# Substitutions in a minibinder against a PAS fold-3 domain protein

The target is a PAS fold-3 domain-containing protein from the Rhizobium/Agrobacterium group.

Target sequence: MPLHFEQPVIDKTEQSRAHIGITDVEVVQMLAAYRLFGFWRIDIETGHFFASEDVHAIFGLSYSDGPVNLTELMSRIHEEDRSLIAQTFEEASLHGVGFHFVYRVDNRLGGYKLVRSVGRFRNDQSGGGIVGITYEFVEKLRVVGFEDNTIPR

Starting binder: EKLTLEQLIYRSLRFYLRQARKSGGESKKKARDIFLALLEAHIKGKVSSPEEAKKWLEENGFYLDENDEVQEKKQ

Co-folded model of the target and the binder:
């Protein structure tokens, strides 16, 4: 499957939203609603990769608040996409820039699902680190959902 | 007290991350290639213990030093 390189939005600035009154917490909650949407961190000094519950679920892993099992994690990624992830990290690390990639993850049903990860470098702890989000990259037409399953159907 | 295989794989990742932060293309590429190859060997069952992983690293020009850090063998 050929790679598609995407350029960032030029001059992206923080939008004004005082007139809307939405909080950062509300934005995260709404982005994460109705899909697996998780958070992760790589400690550059140790190489340890920590991930939230939804990231573990995306990769079909048993949850742990310690470092993830790298062998299991990487085995769930399509083998052609493993080097893409490494090369993206290298380029981002060299230039200290944020990054994203979309890749194939074993859906545990005999096929693959698309997953998007977005990461950035953070230099506010001892030695810096990488933080990011990961979520299922799924599009379904004509789907409706509610956060509360007690609404009668 | 001994490293588990997963800890050793993380040591290979740490070596790669450290090389990726330095200038120099050849050492970075070697560190990446070794990390990915060791990981693939473990995924495929060719490396299944810390002892096998240490031997695998030495056959590929690397080793664990006295601090259990991955290092490249010198020419």

Every structure and outcome here is a computed prediction, not a laboratory measurement.

## 1. R14N+Y16R+I43S

With R14N+Y16R+I43S, the modelled interface deteriorates sharply. On the starting binder's first helix, R14 lies against target E45 and T46, while Y16 meets target A86, F89 and E90. I43, on the second helix, touches target S75. The variant cannot be placed reliably, so the individual effects are unknown.

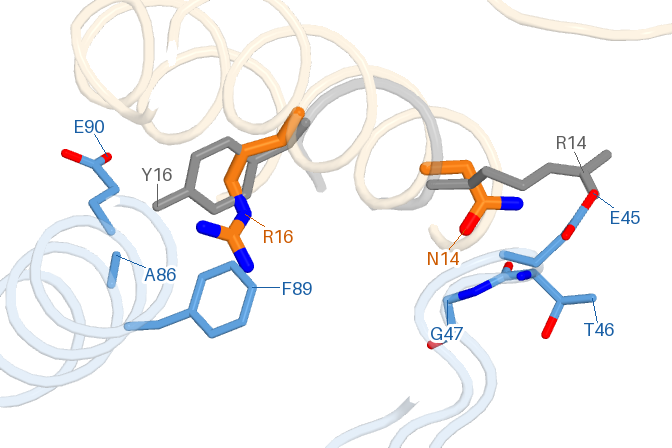
Y16R and R14N overlaid on the earlier pose near target E45, T46, F89 and E90, with old side chains gray, new ones orange and target residues blue. In every panel, a dashed line is a polar contact in that particular model; the text follows the consensus of the predictions, so the two can differ.

## 2. L39S

L39S alone is predicted to be severely damaging. The second-helix leucine rests against target T71 and M74, and no dependable binding mode remains without it. Small, polar serine probably leaves this hydrophobic patch uncovered.

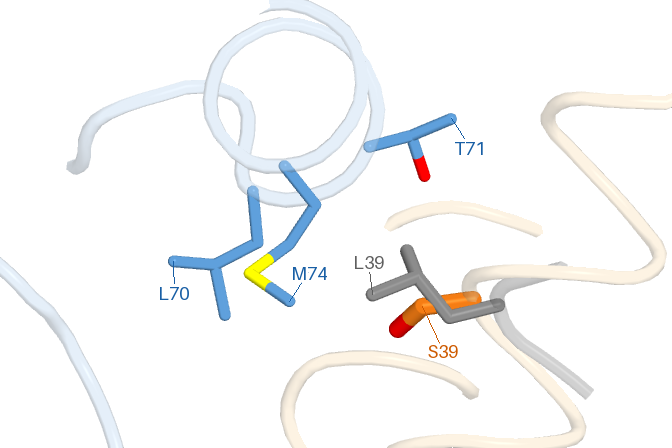
L39S beside target L70, T71 and M74.

## 3. L13E+Y16L

L13E+Y16L makes the modelled interface deteriorate greatly. Binder L13 contacts target G47 and L70, where a buried carboxylate could be costly, and leucine at 16 lacks tyrosine's ring and hydroxyl. Either could explain why no convincing complex emerges.

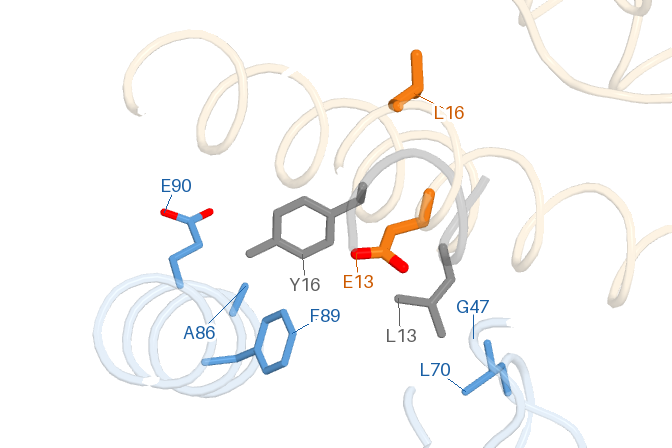
Y16L and L13E overlaid on the earlier pose near target G47, L70, A86, F89 and E90.

## 4. R14L+F35R

R14L+F35R is predicted to be highly damaging, leaving the binder's placement uncertain. It removes a positive charge beside target E45 and replaces the aromatic ring against target L70 with a charged group. Both look like chemical mismatches.

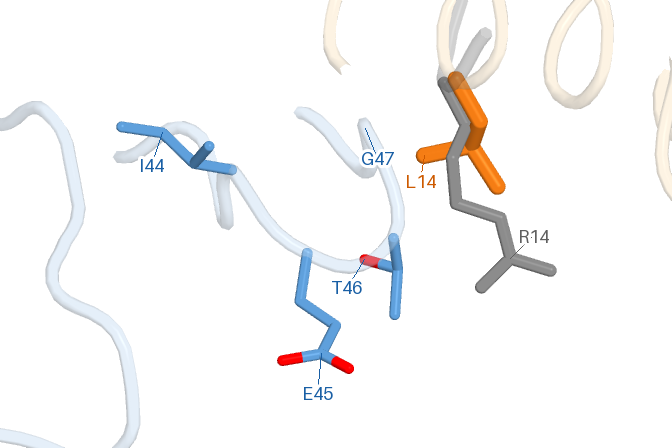
R14L overlaid on the earlier pose near target I44, E45 and T46.

## 5. Q7E

With Q7E, the modelled interface improves. The first-helix glutamine has no consistent partner, whereas glutamate hydrogen-bonds to target H48, plausibly because a carboxylate is a stronger acceptor. This variant becomes the working design.

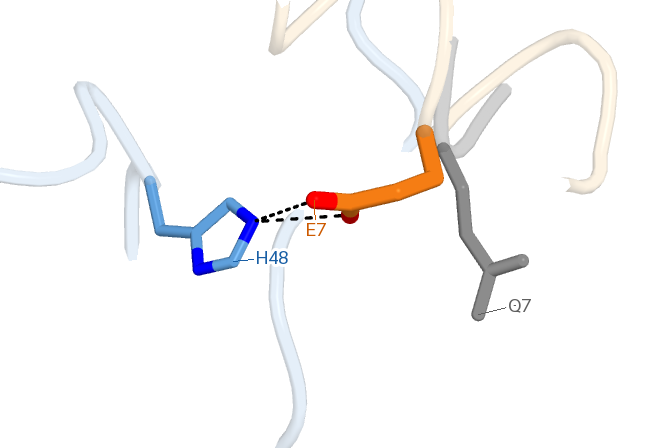
Q7E beside target H48.

## 6. E26D

E26D is predicted to be tolerated, with no real change. Neither acid at this second-helix position keeps contact with the target, so the length probably matters little. The working design retains E26.

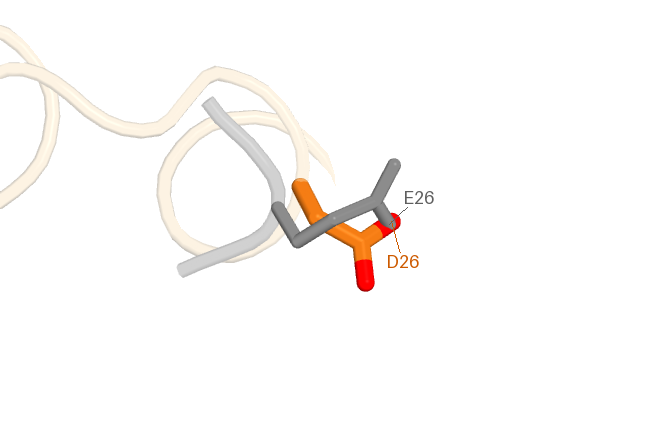
E26D, with no target residue near enough to draw.

## 7. L13Q+W56F

L13Q+W56F leaves the modelled interface essentially unchanged. Binder Q13 still touches target L70 and adds a hydrogen bond to the target's G47 backbone, perhaps offsetting the lost hydrophobicity. Position 56, on the third helix, stays out of the interface. Neither substitution is kept.

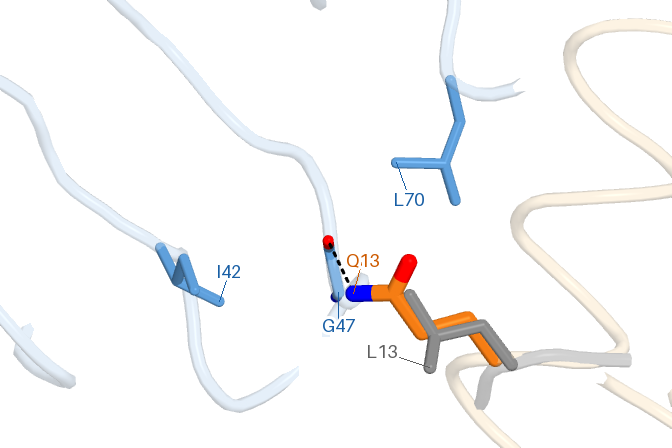
L13Q near target I42, G47 and L70.

## 8. R14D+K28W

R14D+K28W is predicted to be damaging. Aspartate still reaches target T46 but loses E45, whose charge may repel it. Tryptophan touches target E90 but cannot make lysine's salt bridge. Both remove positive charge facing acidic residues, a plausible common cause.

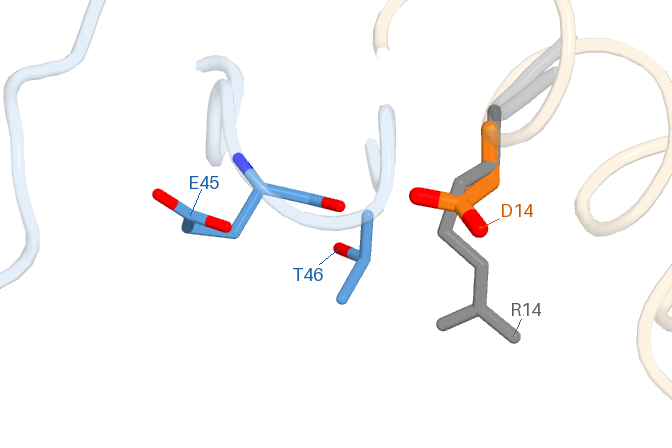
R14D beside target E45 and T46.

## 9. R14L

With R14L alone, the modelled interface deteriorates drastically, and the binder has no reliable position. This substitution could therefore account for variant 4 without F35R. The polar surface at target E45 and T46 seems to suit a long, positive side chain far better than leucine.

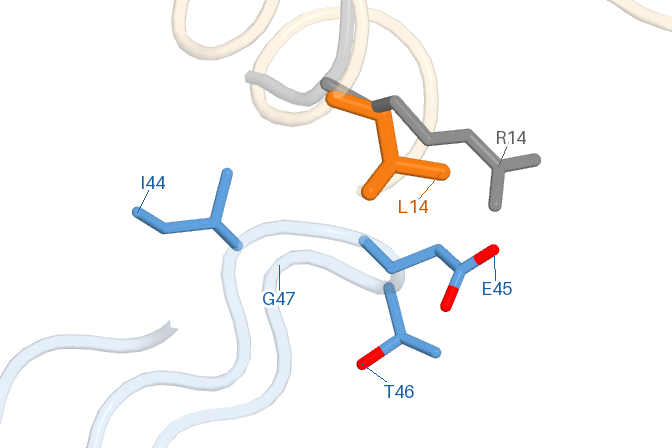
R14L near target I44, E45, T46 and G47.

## 10. L13Q+Y16F

L13Q+Y16F is predicted to be advantageous, and both join the working design. Binder Q13 again bonds to the backbone of target G47. F16 gives up tyrosine's hydrogen bonds to target A86 and E90 but stays against both, suggesting that the ring matters more than the hydroxyl. Variant 7 hints that Y16F contributes, though it is not tested alone.

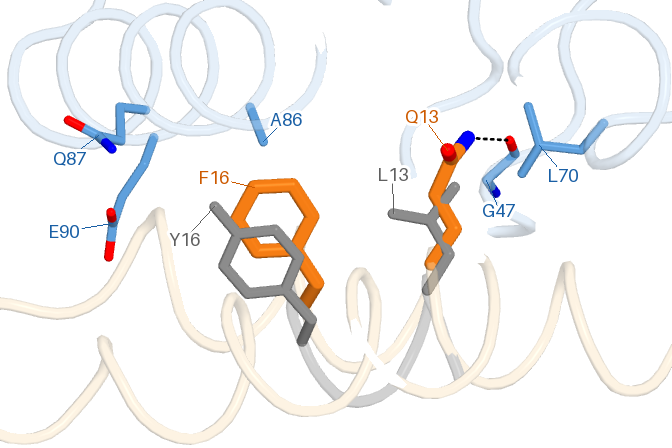
Y16F and L13Q near target G47, L70, A86 and E90.

## 11. Y10F+R21K+L36E

Under Y10F+R21K+L36E, the modelled interface deteriorates severely, with no trustworthy docking. Binder Y10 nestles among target G47, H48, F49, P67, V68 and L70, hydrogen-bonding to the F49 and V68 backbones as a phenylalanine side chain cannot. L36E puts charge where leucine meets target S83 and A86. Either seems a likelier cause than R21K, since that arginine only grazes target S93.

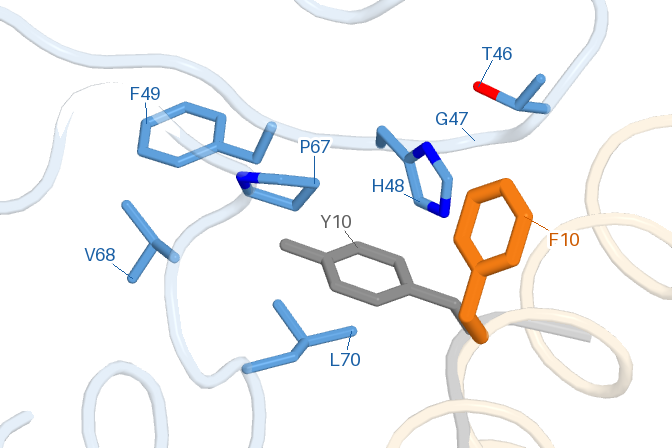
Y10F overlaid on the earlier pose near target H48, F49, P67, V68 and L70.

## 12. Q13L+K28L

Q13L+K28L is predicted to be tolerated, but brings no gain and is not kept. Binder L13 loses the bond to target G47 while still touching L70, and binder L28 lies against target E90 and L94. The added packing may balance the lost bond, or both may matter little.

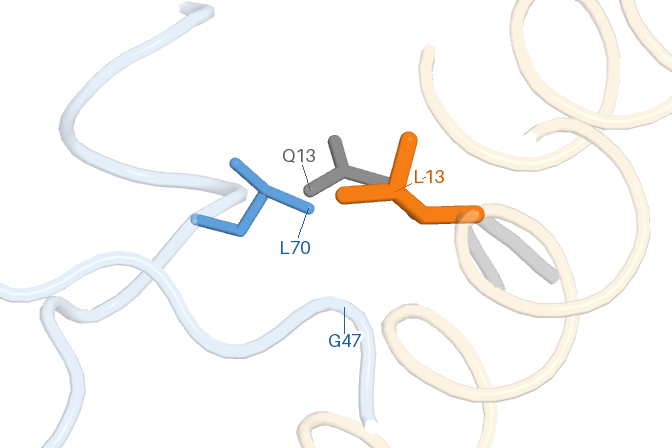
Q13L beside target G47 and L70.

## 13. L5I+R18I+H42R

With L5I+R18I+H42R, the modelled interface improves, and all three enter the working design. Neither isoleucine holds a target contact, and R42 touches target T71 as histidine does. Elsewhere, binder E6 switches its hydrogen bond from target N69 to T71, binder F16 reaches target F89, and binder L39 leaves target T71. These shifts do not clearly explain the gain.

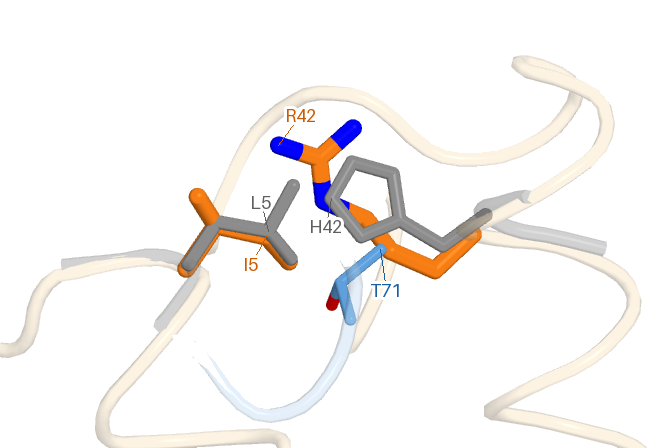
H42R and L5I, with target T71.

## 14. Q13F+F16Y+K28Y

Q13F+F16Y+K28Y is predicted to be damaging. Binder F13 keeps its neighbours but loses the hydrogen bond to target G47. Y16 regains a bond to the target's A86 backbone yet no longer touches F89, while binder Y28 still meets target E90. This fits a preference for the Q13 and F16 pair, although K28Y may share the cost.

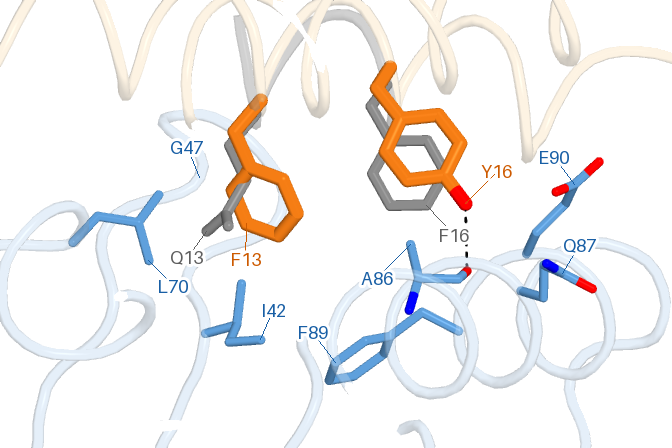
F16Y and Q13F near target G47, L70, A86, F89 and E90.

## 15. Y10E+R14H+K28L

Y10E+R14H+K28L makes the modelled interface deteriorate steeply. Of tyrosine's many target partners, E10 keeps only H48, and binder E7 loses its own bond to that histidine. H14 bonds to the backbone of target I44 and E45 but leaves T46. Binder L28 stays on target E90. Emptying the tyrosine's site is a likely cause, though not an isolated one.

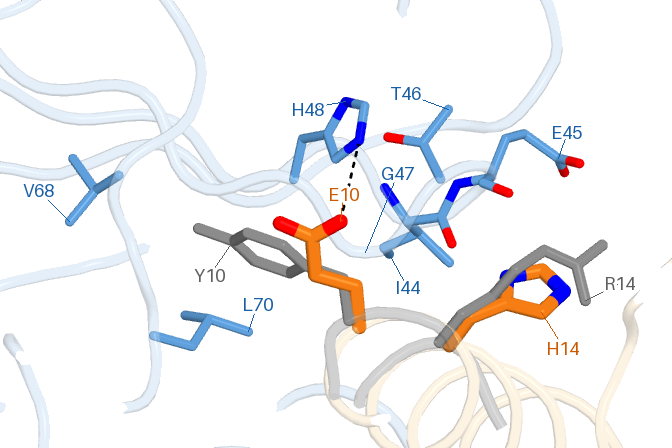
Y10E and R14H near target I44, E45, H48, V68 and L70.

## 16. K28Y+A31G

K28Y+A31G is predicted to be damaging. Tyrosine loses lysine's contact with target E90, and binder E6 disengages from target N69 and T71. Position 31 has no lasting target contact, but glycine may loosen the second helix.

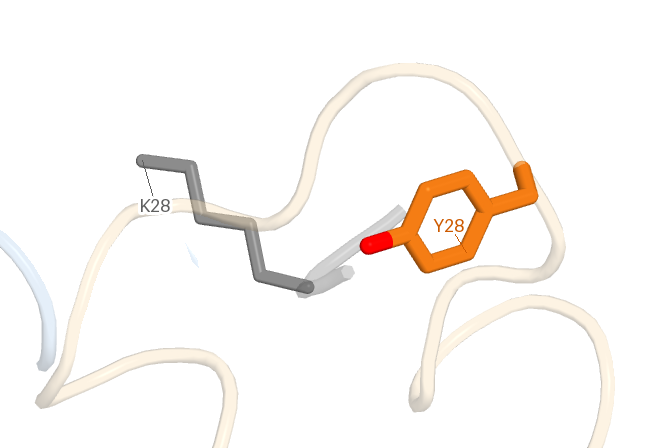
K28Y, with the old binder overlaid on the new pose and no target residue near enough to draw.

## 17. E6D+L36P+R42K

With E6D+L36P+R42K, the modelled interface deteriorates greatly, despite new salt bridges elsewhere. Binder L36 spans target R82, S83 and A86, whereas proline reaches only A86 and probably distorts the helix. D6 bonds to target N69 instead of T71, while binder K42 stays on T71. Binder Y10 also loses target F49, suggesting a disturbance that spreads across the interface.

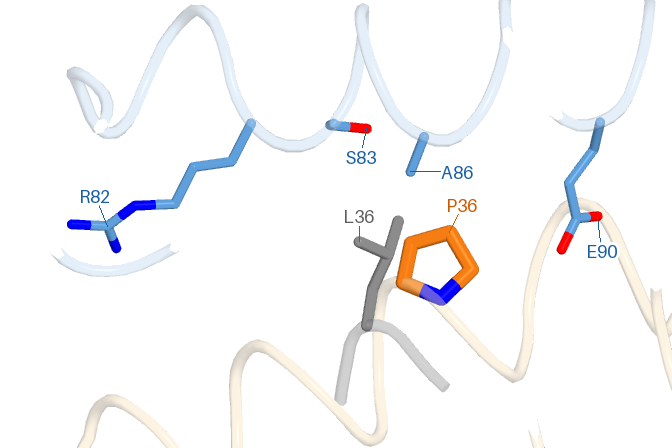
L36P near target R82, S83, A86 and E90.

## 18. I9H+R14L

I9H+R14L is predicted to be strongly damaging. Binder I9 sits against target L70, which histidine merely brushes. L14 turns to target I44, abandoning T46 and the E45 backbone bond. Binder E6 and Y10 lose their bonds to target T71 and F49, respectively. Given variant 9, R14L may be cause enough.

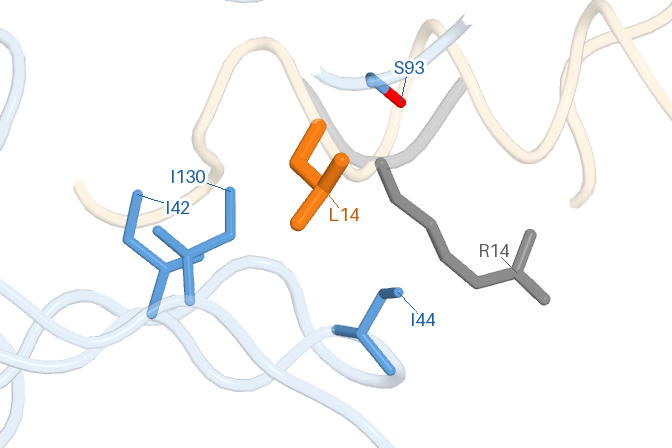
R14L, with the old binder overlaid on the new pose, near target I42, I44, S93 and I130.

## The best design and what this target wants

The best design is variant 13, carrying L5I+Q7E+L13Q+Y16F+R18I+H42R. Its interface is confidently modelled and predicted to be far better than the starting one.

Final sequence: EKLTIEELIYRSQRFFLIQARKSGGESKKKARDIFLALLEARIKGKVSSPEEAKKWLEENGFYLDENDEVQEKKQ

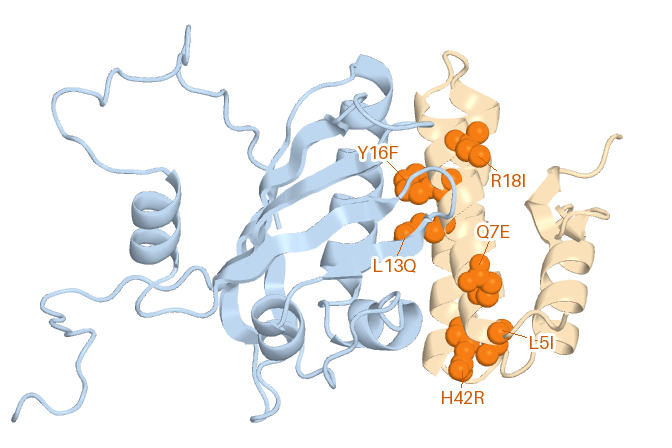
The final complex, with the target pale blue, the binder pale orange and side chains that differ from the start as orange spheres.

On the binder's first helix, the predictions favor tyrosine at 10, bonded to the target's F49 and V68 backbones, and arginine at 14 against target E45 and T46. They favor glutamate at 7 for target H48 and, as a pair, glutamine at 13 for target G47 with phenylalanine at 16 over target A86, F89 and E90.

On the second helix, they favor keeping hydrophobic F35, L36 and L39 against target L70, A86 and M74, respectively, and positive K28 and R32 near target E90. The evidence is cleanest for binder E7, R14 and L39, where single substitutions isolate the effect.

The predictions argue most directly against leucine at 14 and serine at 39. Combined variants also suggest avoiding the loss of Y10, charge at 13, 35 or 36, and proline or glycine within the second helix.